# Designing a minibinder against archease

The target was archease from an Ignavibacteria bacterium, possibly a single domain of the protein.

Target sequence: MDNNTKYRFLEHTADIAVEVRGETLEELFNNSAQAWLEAVLGGDFVPYINDVKDVTLRELSSEELLVGFLSELNYLLFVHRWIPARVSGLTIEKDGDELLLIARLEGEEFSIERHSLKEEIKAVTFHNMNIVKQNNEFVTRIVFDI

Starting binder: PEDRQREFLARQFKRLLDFVIELREHFGPGLFSGEEFDFLARNYFHNSEYLEEKFSVEELEEYIRKIVFFIFAALRALNQ

Predicted structure:
Amino acid sequence: MDNNTKYRFLEHTADIAVEVRGETLEELFNNSAQAWLEAVLGGDFVPYINDVKDVTLRELSSEELLVGFLSELNYLLFVHRWIPARVSGLTIEKDGDELLLIARLEGEEFSIERHSLKEEIKAVTFHNMNIVKQNNEFVTRIVFDI
Amino acid sequence: PEDRQREFLARQFKRLLDFVIELREHFGPGLFSGEEFDFLARNYFHNSEYLEEKFSVEELEEYIRKIVFFIFAALRALNQ
């Protein structure tokens, strides 16, 4: 129920589905990262912030950029055992035909002693993803494969 | 749009497979010794130039799901 104006989880039989909103594209991406974090850890724990990592991504569409961004968070978790608590300084700008995303991830090393995974997200999918602007805000559905 | 998505997913799969190969080289073939792992490795090796032309978005997502499942399983085994 928390953050219902930013994102809300939807009924789904096999995977995790969430609807995400934002007044700007950057806000949509930030709220999507928060939804990803809640899916992974549940709502009761927020990681500490004692480390930072920068992300730079380039894609031709906002959908690929969003899947790429969330996939990078997921990759950091299972490949590098690192988990973001917060995203700061996220910007998305046109660069020729591409969209350039720059963001700072603030978080910590993942540890079983400190963190308990609620879900293991195997993939961020394009299923039903369509970023549209409605009533002065951006909206999309995201499906995480578990 | 589907062509871009396939190209994107092919890049992601190749990145993940490179990581799996690196893990296997460090910890030996027993870490990923399975028919399904061998199938994934052969398909990458045989199709590395044509993944986005040969497979649909859904098929590439399924391959990514499978390889990430193996990565999670391998990392748990290494932490026993």
């Amino acid at each position: 129920m928390d953050n219902n104006t930013k994102y809300r989880f939807l009924e789904h039989t096999a995977d995790i589905a969430v609807e995400v909103r934002g007044e700007t594209l950057e806000e949509l991406f930030n709220n999507s990262a928060q939804a990803w974090l809640e899916a992974v850890l549940g709502g009761d724990f927020v990681p500490y912030i004692n480390d930072v990592k920068d992300v730079t991504l380039r894609e031709l569409s906002s959908e690929e950029l969003l899947v790429g961004f969330l996939s990078e968070l997921n990759y950091l978790l299972f490949v590098h055992r690192w988990i973001p608590a917060r995203v700061s300084g996220l910007t998305i700008e046109k660069d020729g035909d591409e969209l350039l995303l720059i963001a700072r991830l603030e978080g910590e090393e993942f540890s079983i002693e400190r963190h308990s995974l609620k879900e293991e997200i195997k993939a961020v999918t394009f299923h039903n993803m369509n970023i549209v602007k409605q009533n002065n805000e951006f909206v999309t559905r995201i499906v995480f494969d578990i | 749009p589907e062509d871009r998505q396939r190209e994107f997913l092919a890049r992601q799969f190749k990145r993940l497979l490179d990581f799996v190969i690196e893990l296997r080289e460090h910890f030996g073939p027993g870490l990923f010794s399975g028919e399904e792992f061998d199938f994934l490795a052969r398909n990458y090796f045989h199709n590395s130039e044509y993944l986005e032309e040969k497979f649909s978005v859904e098929e590439l997502e399924e391959y990514i799901r499978k390889i990430v499942f193996f990565i999670f399983a391998a990392l748990r085994a290494l932490n026993q």

All structures and outcomes here were computed, and none was confirmed by experiment.

## Trial 1: R11E and I64D

In binder helix 1, Arg11 formed a salt bridge with target Glu59. In helix 4, Ile64 grazed target Lys122 and Ala123. Mutating both was predicted to weaken binding severely, and no reliable pose emerged. Glu11 might have repelled Glu59, or Asp64 might have disrupted hydrophobic packing. The starting design remained the incumbent.

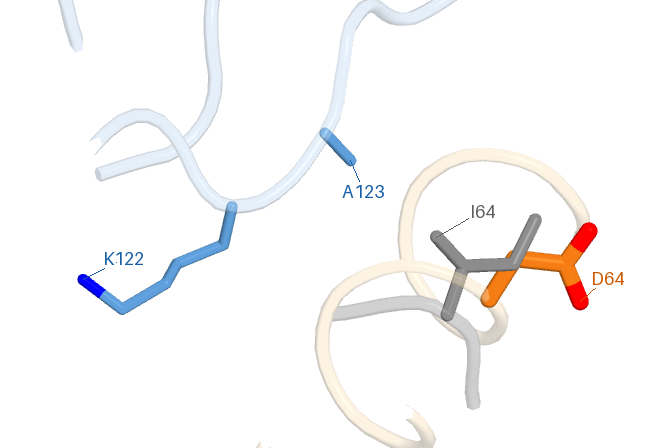
I64D overlaid on the earlier pose by target Lys122 and Ala123, with the old side chain gray, the new one orange and target residues blue. Each close-up shows one of several predicted models, with close polar atoms joined by dashes; the text goes by what most predictions agree on, which may be fewer bonds.

## Trial 2: F8L

Phe8, in binder helix 1, lay against target Glu59, Val67, Gly68 and Phe126. Leucine here was predicted to strengthen binding and was carried forward. It touched target Glu59 and Glu64, while binder Gln5 lost a backbone hydrogen bond to Glu64. The smaller side chain may have fitted more easily, though the contacts alone did not explain the gain.

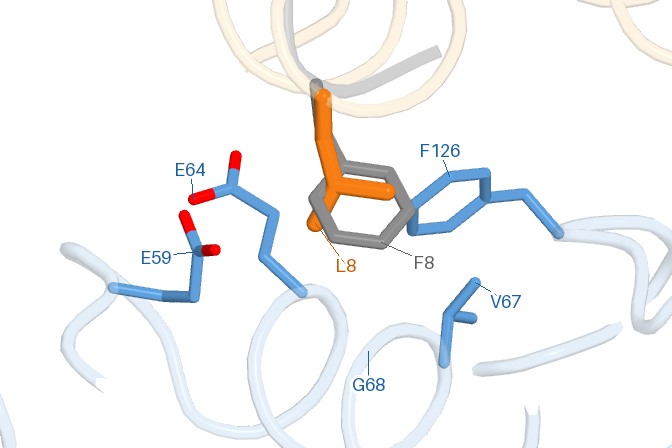
F8L with target Glu59, Glu64, Val67, Gly68 and Phe126.

## Trial 3: L9Y and L75N

The binder's Leu9 (helix 1) rested on target Phe126, and its Leu75 (helix 4) on target Phe78. The double mutant was a better predicted binder and became the incumbent.

Tyr9 kept the Phe126 contact and hydrogen-bonded to the backbone of target Val124, while Asn75 bonded to the backbone of Phe78. Binder Glu61 lost its bond to the Phe126 backbone and came near the like-charged target Asp145. The new hydrogen bonds may have outweighed those costs, but neither mutation could be credited alone.

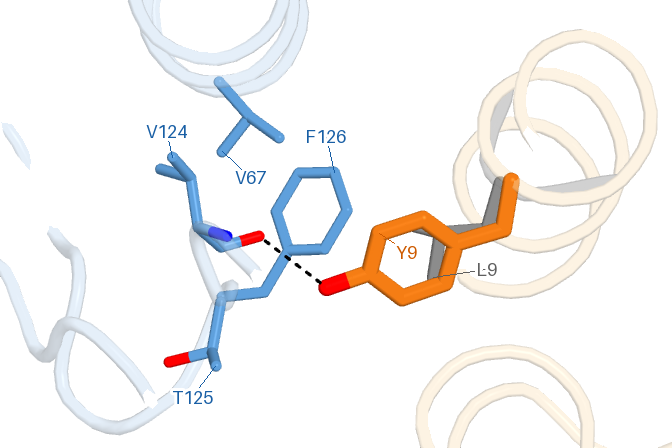
L9Y with target Val67, Val124, Thr125 and Phe126.

## Trial 4: R4Y and E61A

Binder Arg4 (helix 1) touched target Leu60 and formed a salt bridge with Glu64. Binder Glu61 (helix 4) met target Thr125 and hydrogen-bonded to His127, close to Asp145. These mutations were expected to reduce affinity sharply and were dropped. Tyr4 merely touched Glu64, Ala61 made no lasting contact, and binder Phe72 left target Lys122. Losing polar anchors on both helices was a plausible cause.

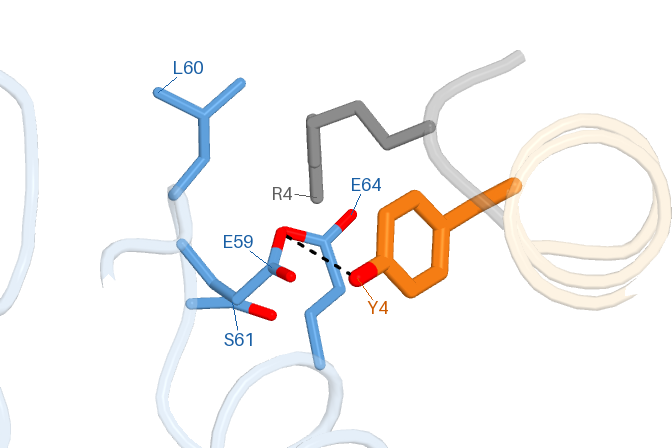
R4Y with target Glu59, Leu60, Ser61 and Glu64.

## Trial 5: Y9L and L17F

Binder Tyr9 touched target Phe126 and bonded to the Val124 backbone, whereas Leu17, also in helix 1, had no steady target partner. The pair was expected to enhance affinity, giving a new incumbent.

Leu9 still met Phe126, and Phe17 made no steady target contact. Binder Val57 now reached Phe126, and Glu61 moved away from target His127 and Asp145 to bond with the Phe126 backbone again. Better seating around Phe126 may have helped, although either mutation could have been responsible.

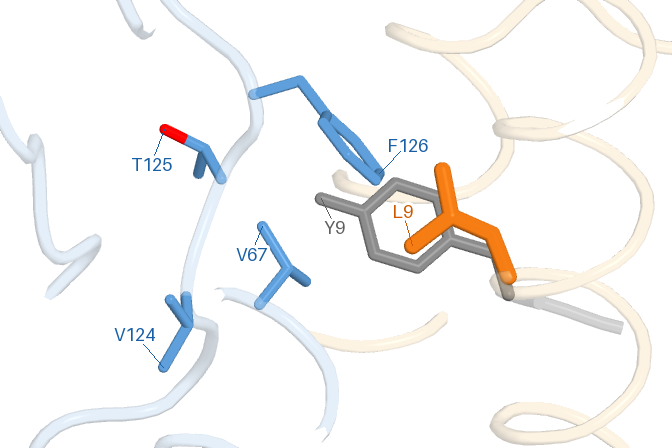
Y9L with target Val67, Val124, Thr125 and Phe126.

## Trial 6: V68M

Val68, in binder helix 4, nestled against target Phe78 and Lys122. Methionine was expected to hurt binding and was not kept. It retained both partners, but binder Leu16 and Ile71 lost Phe78, and Val57 lost target Phe126. Despite new contacts with target Ile121 and Arg81, the longer side chain seemed to crowd its neighbors off Phe78.

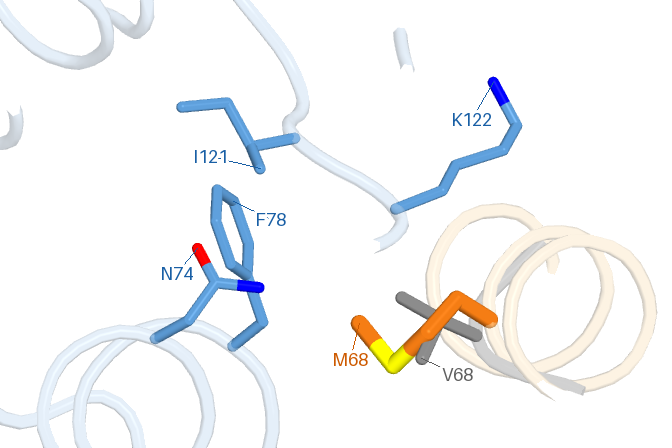
V68M with target Asn74, Phe78, Ile121 and Lys122.

## Trial 7: R4W and R76L

Binder Arg4 touched target Leu60 and paired with Glu64, while Arg76 (helix 4) paired with target Glu120. Replacing both gave a much poorer predicted binder, so the incumbent stood. Trp4 spread over target Leu60, Ser61 and Glu64, and Leu76 found no stable partner. The added packing apparently could not replace salt bridges to this acidic surface.

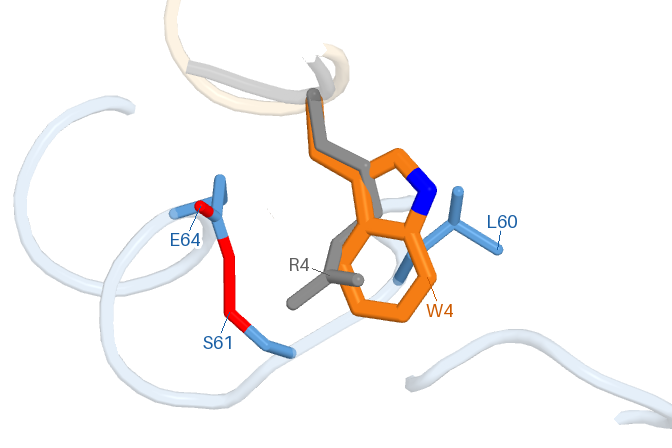
R4W with target Leu60, Ser61 and Glu64.

## Trial 8: Q12M and V68E

Gln12, in binder helix 1, hydrogen-bonded to target Ser71, and binder Val68 sat against target Phe78 and Lys122. Together the mutations were predicted to weaken binding greatly and were discarded. The binder's placement became uncertain. Methionine could not reproduce glutamine's hydrogen bonding, and glutamate put a charge in a packed site, so either could have been costly.

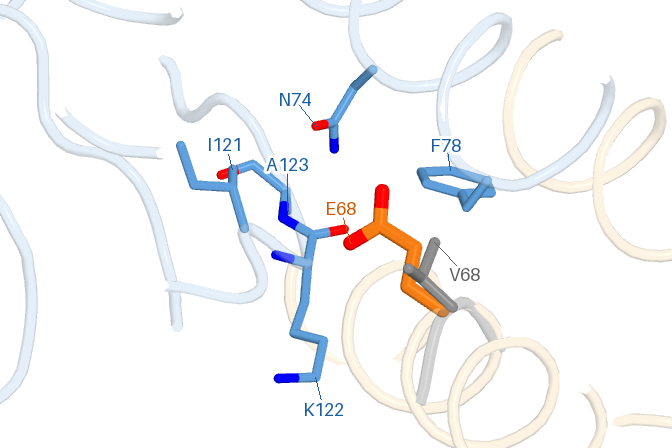
V68E overlaid on the earlier pose, with target Asn74, Phe78, Ile121, Lys122 and Ala123.

## Trial 9: E61Y

Binder Glu61 touched target Thr125 and hydrogen-bonded to the Phe126 backbone. Tyrosine was expected to hurt badly, and the incumbent stayed. Tyr61 preserved both interactions and binder Arg65 gained a salt bridge with target Asp145, though Val57 slipped off Phe126. These shifts did not account for so large a loss.

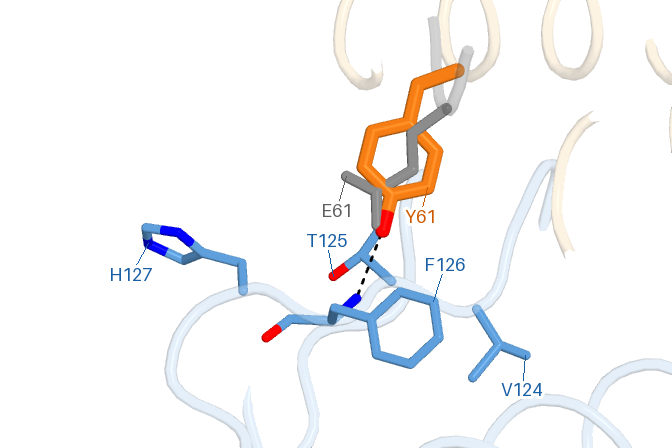
E61Y with target Val124, Thr125, Phe126 and His127.

## Trial 10: F19M and I64V

Phe19, in binder helix 1, leaned on target Val79, while binder Ile64 only brushed target Lys122 and Ala123. The variant was a far poorer predicted binder and was set aside. It adopted a different pose in which neither new residue held a target contact. The original side chains may have supported the docking geometry, directly or through packing within the binder.

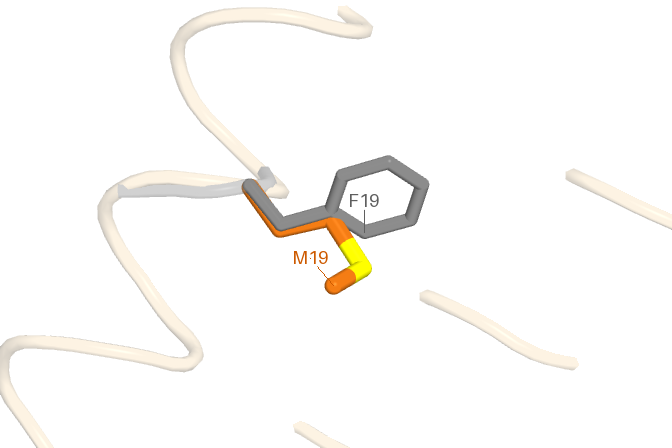
F19M with the old binder overlaid on the new pose and no target residue near enough to draw.

## Trial 11: V68I and F72N

Binder Val68 and Phe72 both lay against target Phe78 and Lys122, and Phe72 also reached Glu120. This pair was expected to reduce affinity drastically and was rejected. No dependable pose was found. Trading a broad aromatic face for a small amide may have undone the packing, though isoleucine's extra bulk could also have contributed.

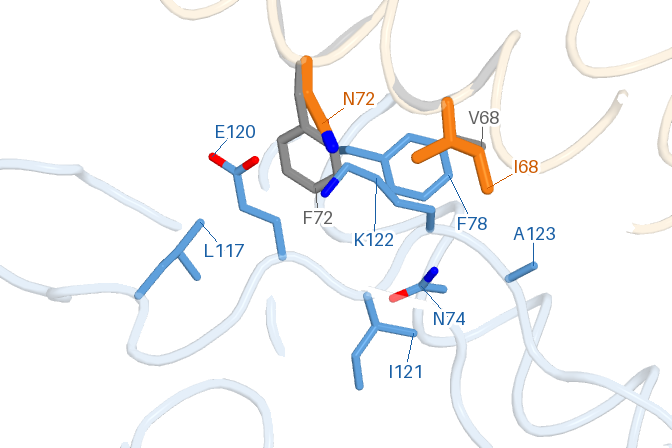
F72N and V68I overlaid on the earlier pose, with target Asn74, Phe78, Leu117 and Glu120 through Ala123.

## Trial 12: R4N and E61M

Binder Arg4 met target Leu60 and paired with Glu64, and binder Glu61 met target Thr125 and the Phe126 backbone. The mutations were predicted to weaken binding markedly and were not retained. Asn4 and Met61 preserved the packing, but the salt bridge and hydrogen bond vanished, and binder Val57 left Phe126. Simply touching these sites appeared insufficient.

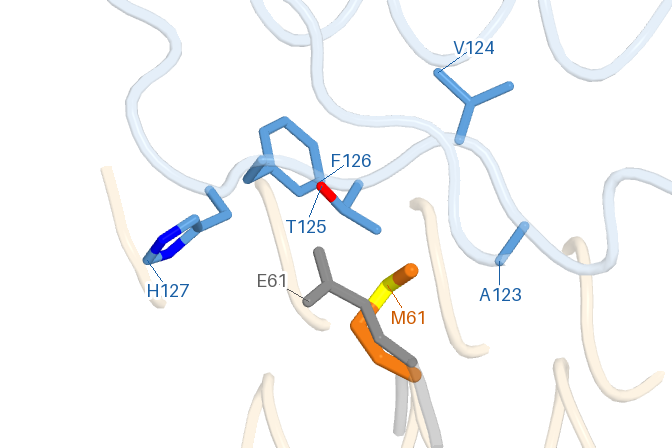
E61M with target Ala123, Val124, Thr125, Phe126 and His127.

## Trial 13: V68Q and F69G

Binder Val68 contacted target Phe78 and Lys122, and neighboring Phe69 also rested on Lys122. A much poorer predicted binder resulted, with no trustworthy pose, and the incumbent remained. Glutamine brought polarity into a packed site, while glycine removed a ring and may have loosened helix 4.

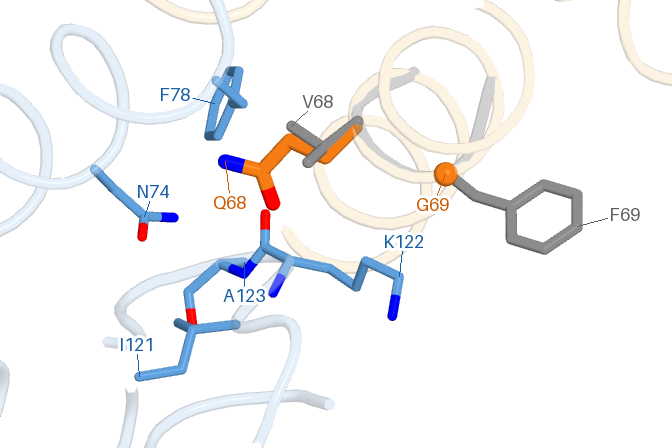
V68Q and F69G overlaid on the earlier pose, with target Asn74, Phe78, Ile121, Lys122 and Ala123.

## Trial 14: V68R and I71W

Binder Val68 and Ile71 shared target Phe78 from helix 4, with Val68 also touching Lys122. These mutations were expected to hurt severely and were abandoned. The complex could not be modelled with confidence. Both replacements may have been too large, and arginine also brought positive charge toward Lys122.

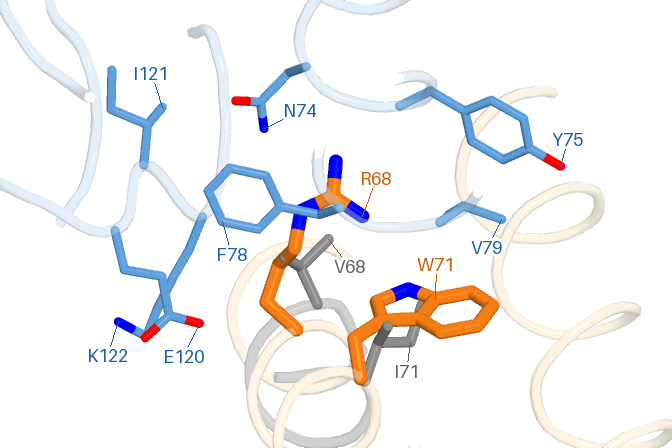
V68R and I71W with target Asn74, Tyr75, Phe78, Val79, Glu120, Ile121 and Lys122.

## Trial 15: Q12E and V68L

Binder Gln12 hydrogen-bonded to target Ser71, while binder Val68 adjoined target Phe78 and Lys122. The pair was expected to reduce affinity greatly, leaving the incumbent in place. Glu12 only skimmed Ser71. Leu68 kept valine's partners, but binder Leu16 and Ile71 lost Phe78, as with methionine, and Arg65 left target Asp145. Crowding and the missing hydrogen bond may both have mattered.

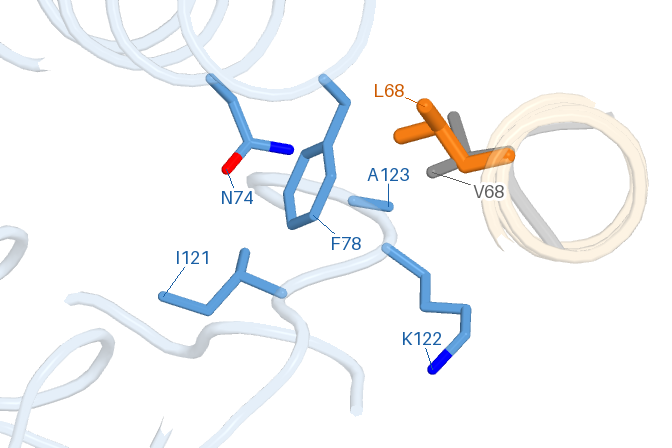
V68L with target Asn74, Phe78, Ile121, Lys122 and Ala123.

## Trial 16: R15I and N75F

Arg15, in binder helix 1, formed a salt bridge with target Glu72 and lay along Tyr75. Binder Asn75 hydrogen-bonded to target Arg81 and the Phe78 backbone. The mutations were predicted to weaken binding profoundly and were dropped. No convincing pose remained, perhaps because neither hydrophobic replacement could supply those polar interactions.

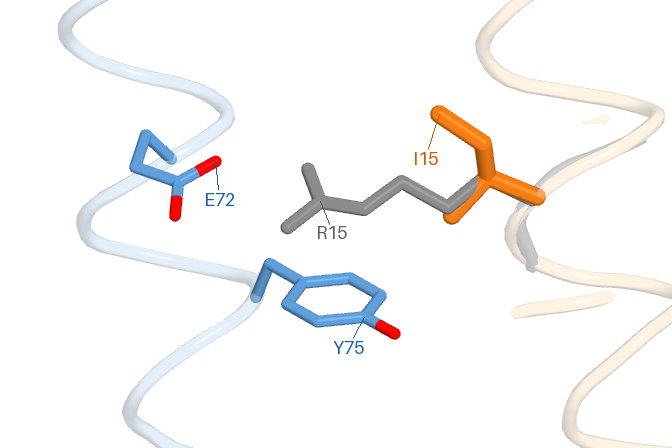
R15I overlaid on the earlier pose, with target Glu72 and Tyr75.

## Trial 17: V68Q

Binder Val68, against target Phe78 and Lys122, was now changed to glutamine alone. The result was a far poorer predicted binder without a reliable pose, and it was not kept. V68Q could therefore produce an outcome like that of trial 13 without F69G. A longer, polar side chain probably suited this snug site poorly.

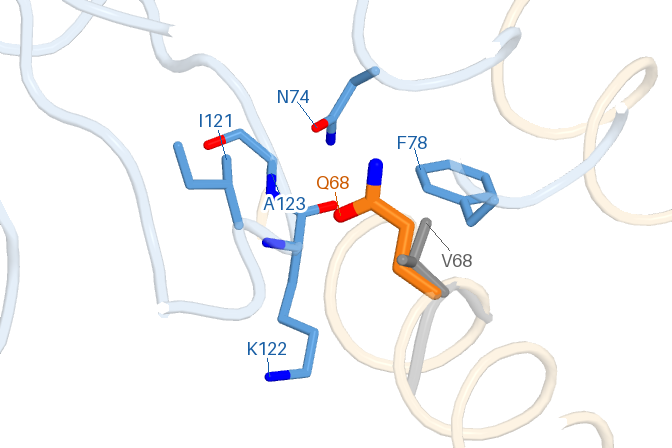
V68Q overlaid on the earlier pose, with target Asn74, Phe78, Ile121, Lys122 and Ala123.

## Trial 18: P29L

Pro29 sat in a binder loop with no persistent target contact. Leucine was expected to hurt substantially, so proline stayed. Leu29 also stood clear of the target, yet binder Leu8 shifted from target Glu59 to Val67 and Phe126, and Val57 lost Phe126. The contacts gave no clear explanation, but proline's rigidity may have helped position the helices.

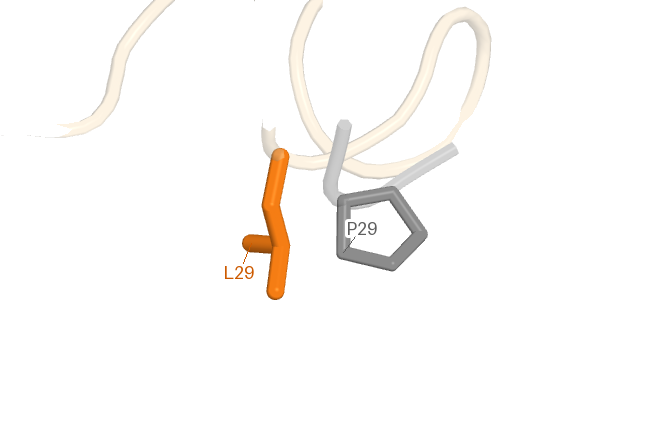
P29L, with no target residue near enough to draw.

## Trial 19: F19Y

Binder Phe19 rested on target Val79. Tyrosine was predicted to leave binding essentially unchanged, and the incumbent was retained. Tyr19 kept the Val79 contact, suggesting that the ring did the work and the hydroxyl was simply tolerated.

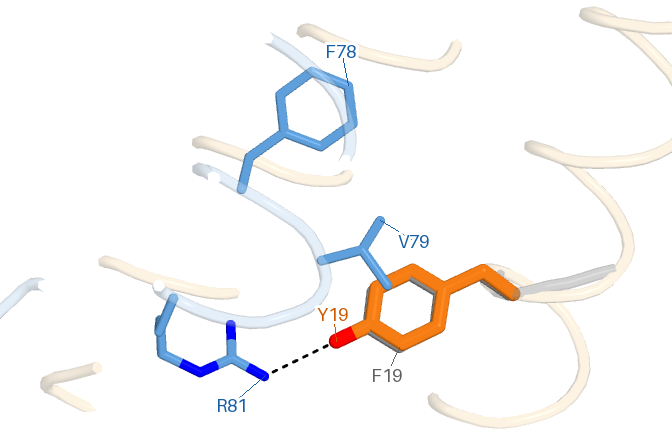
F19Y with target Phe78, Val79 and Arg81.

## The best design

The incumbent from trial 5 was best overall, carrying F8L, L17F and L75N. It was a far better predicted binder than the start, with a confidently modelled interface.

Final binder: PEDRQRELLARQFKRLFDFVIELREHFGPGLFSGEEFDFLARNYFHNSEYLEEKFSVEELEEYIRKIVFFIFAANRALNQ

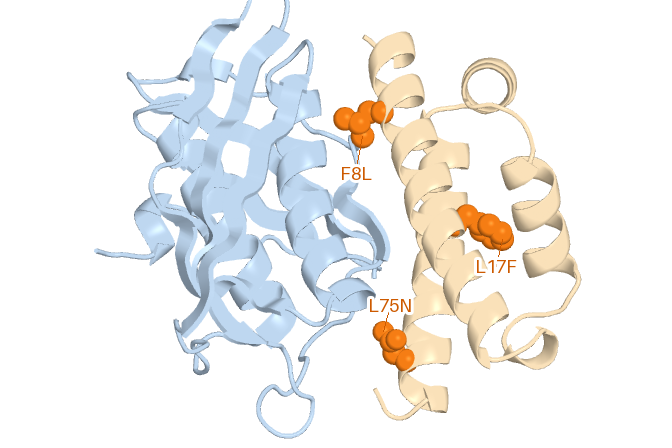
The final complex, with the target pale blue, the binder pale orange and side chains that differ from the start as orange spheres.

## What this target wants from a binder

The predictions favored close hydrophobic packing from binder helices 1 and 4. Binder Leu16, Val68, Ile71 and Phe72 gathered around target Phe78, with Phe69 on nearby Lys122. Position 68 called for a compact, nonpolar residue: methionine and glutamine each fared worse than valine, as did every paired replacement. Binder Leu9 and Val57 covered target Phe126, leucine outperformed phenylalanine at position 8, and either phenylalanine or tyrosine served at position 19 against target Val79.

Around this packing, the favored design matched binder Arg4, Arg11, Arg15 and Arg76 to target Glu64, Glu59, Glu72 and Glu120, respectively. Binder Gln12 hydrogen-bonded to target Ser71, Glu61 to the Phe126 backbone, and Asn75 to Arg81 and the Phe78 backbone. Most of these residues were changed only in pairs, so their individual contributions remained uncertain.

The predictions argued against enlarging or polarizing position 68, giving up salt bridges and hydrogen bonds for extra hydrophobic contact, and putting tyrosine at position 61. They also favored keeping loop residue Pro29, even though it made no steady contact with the target.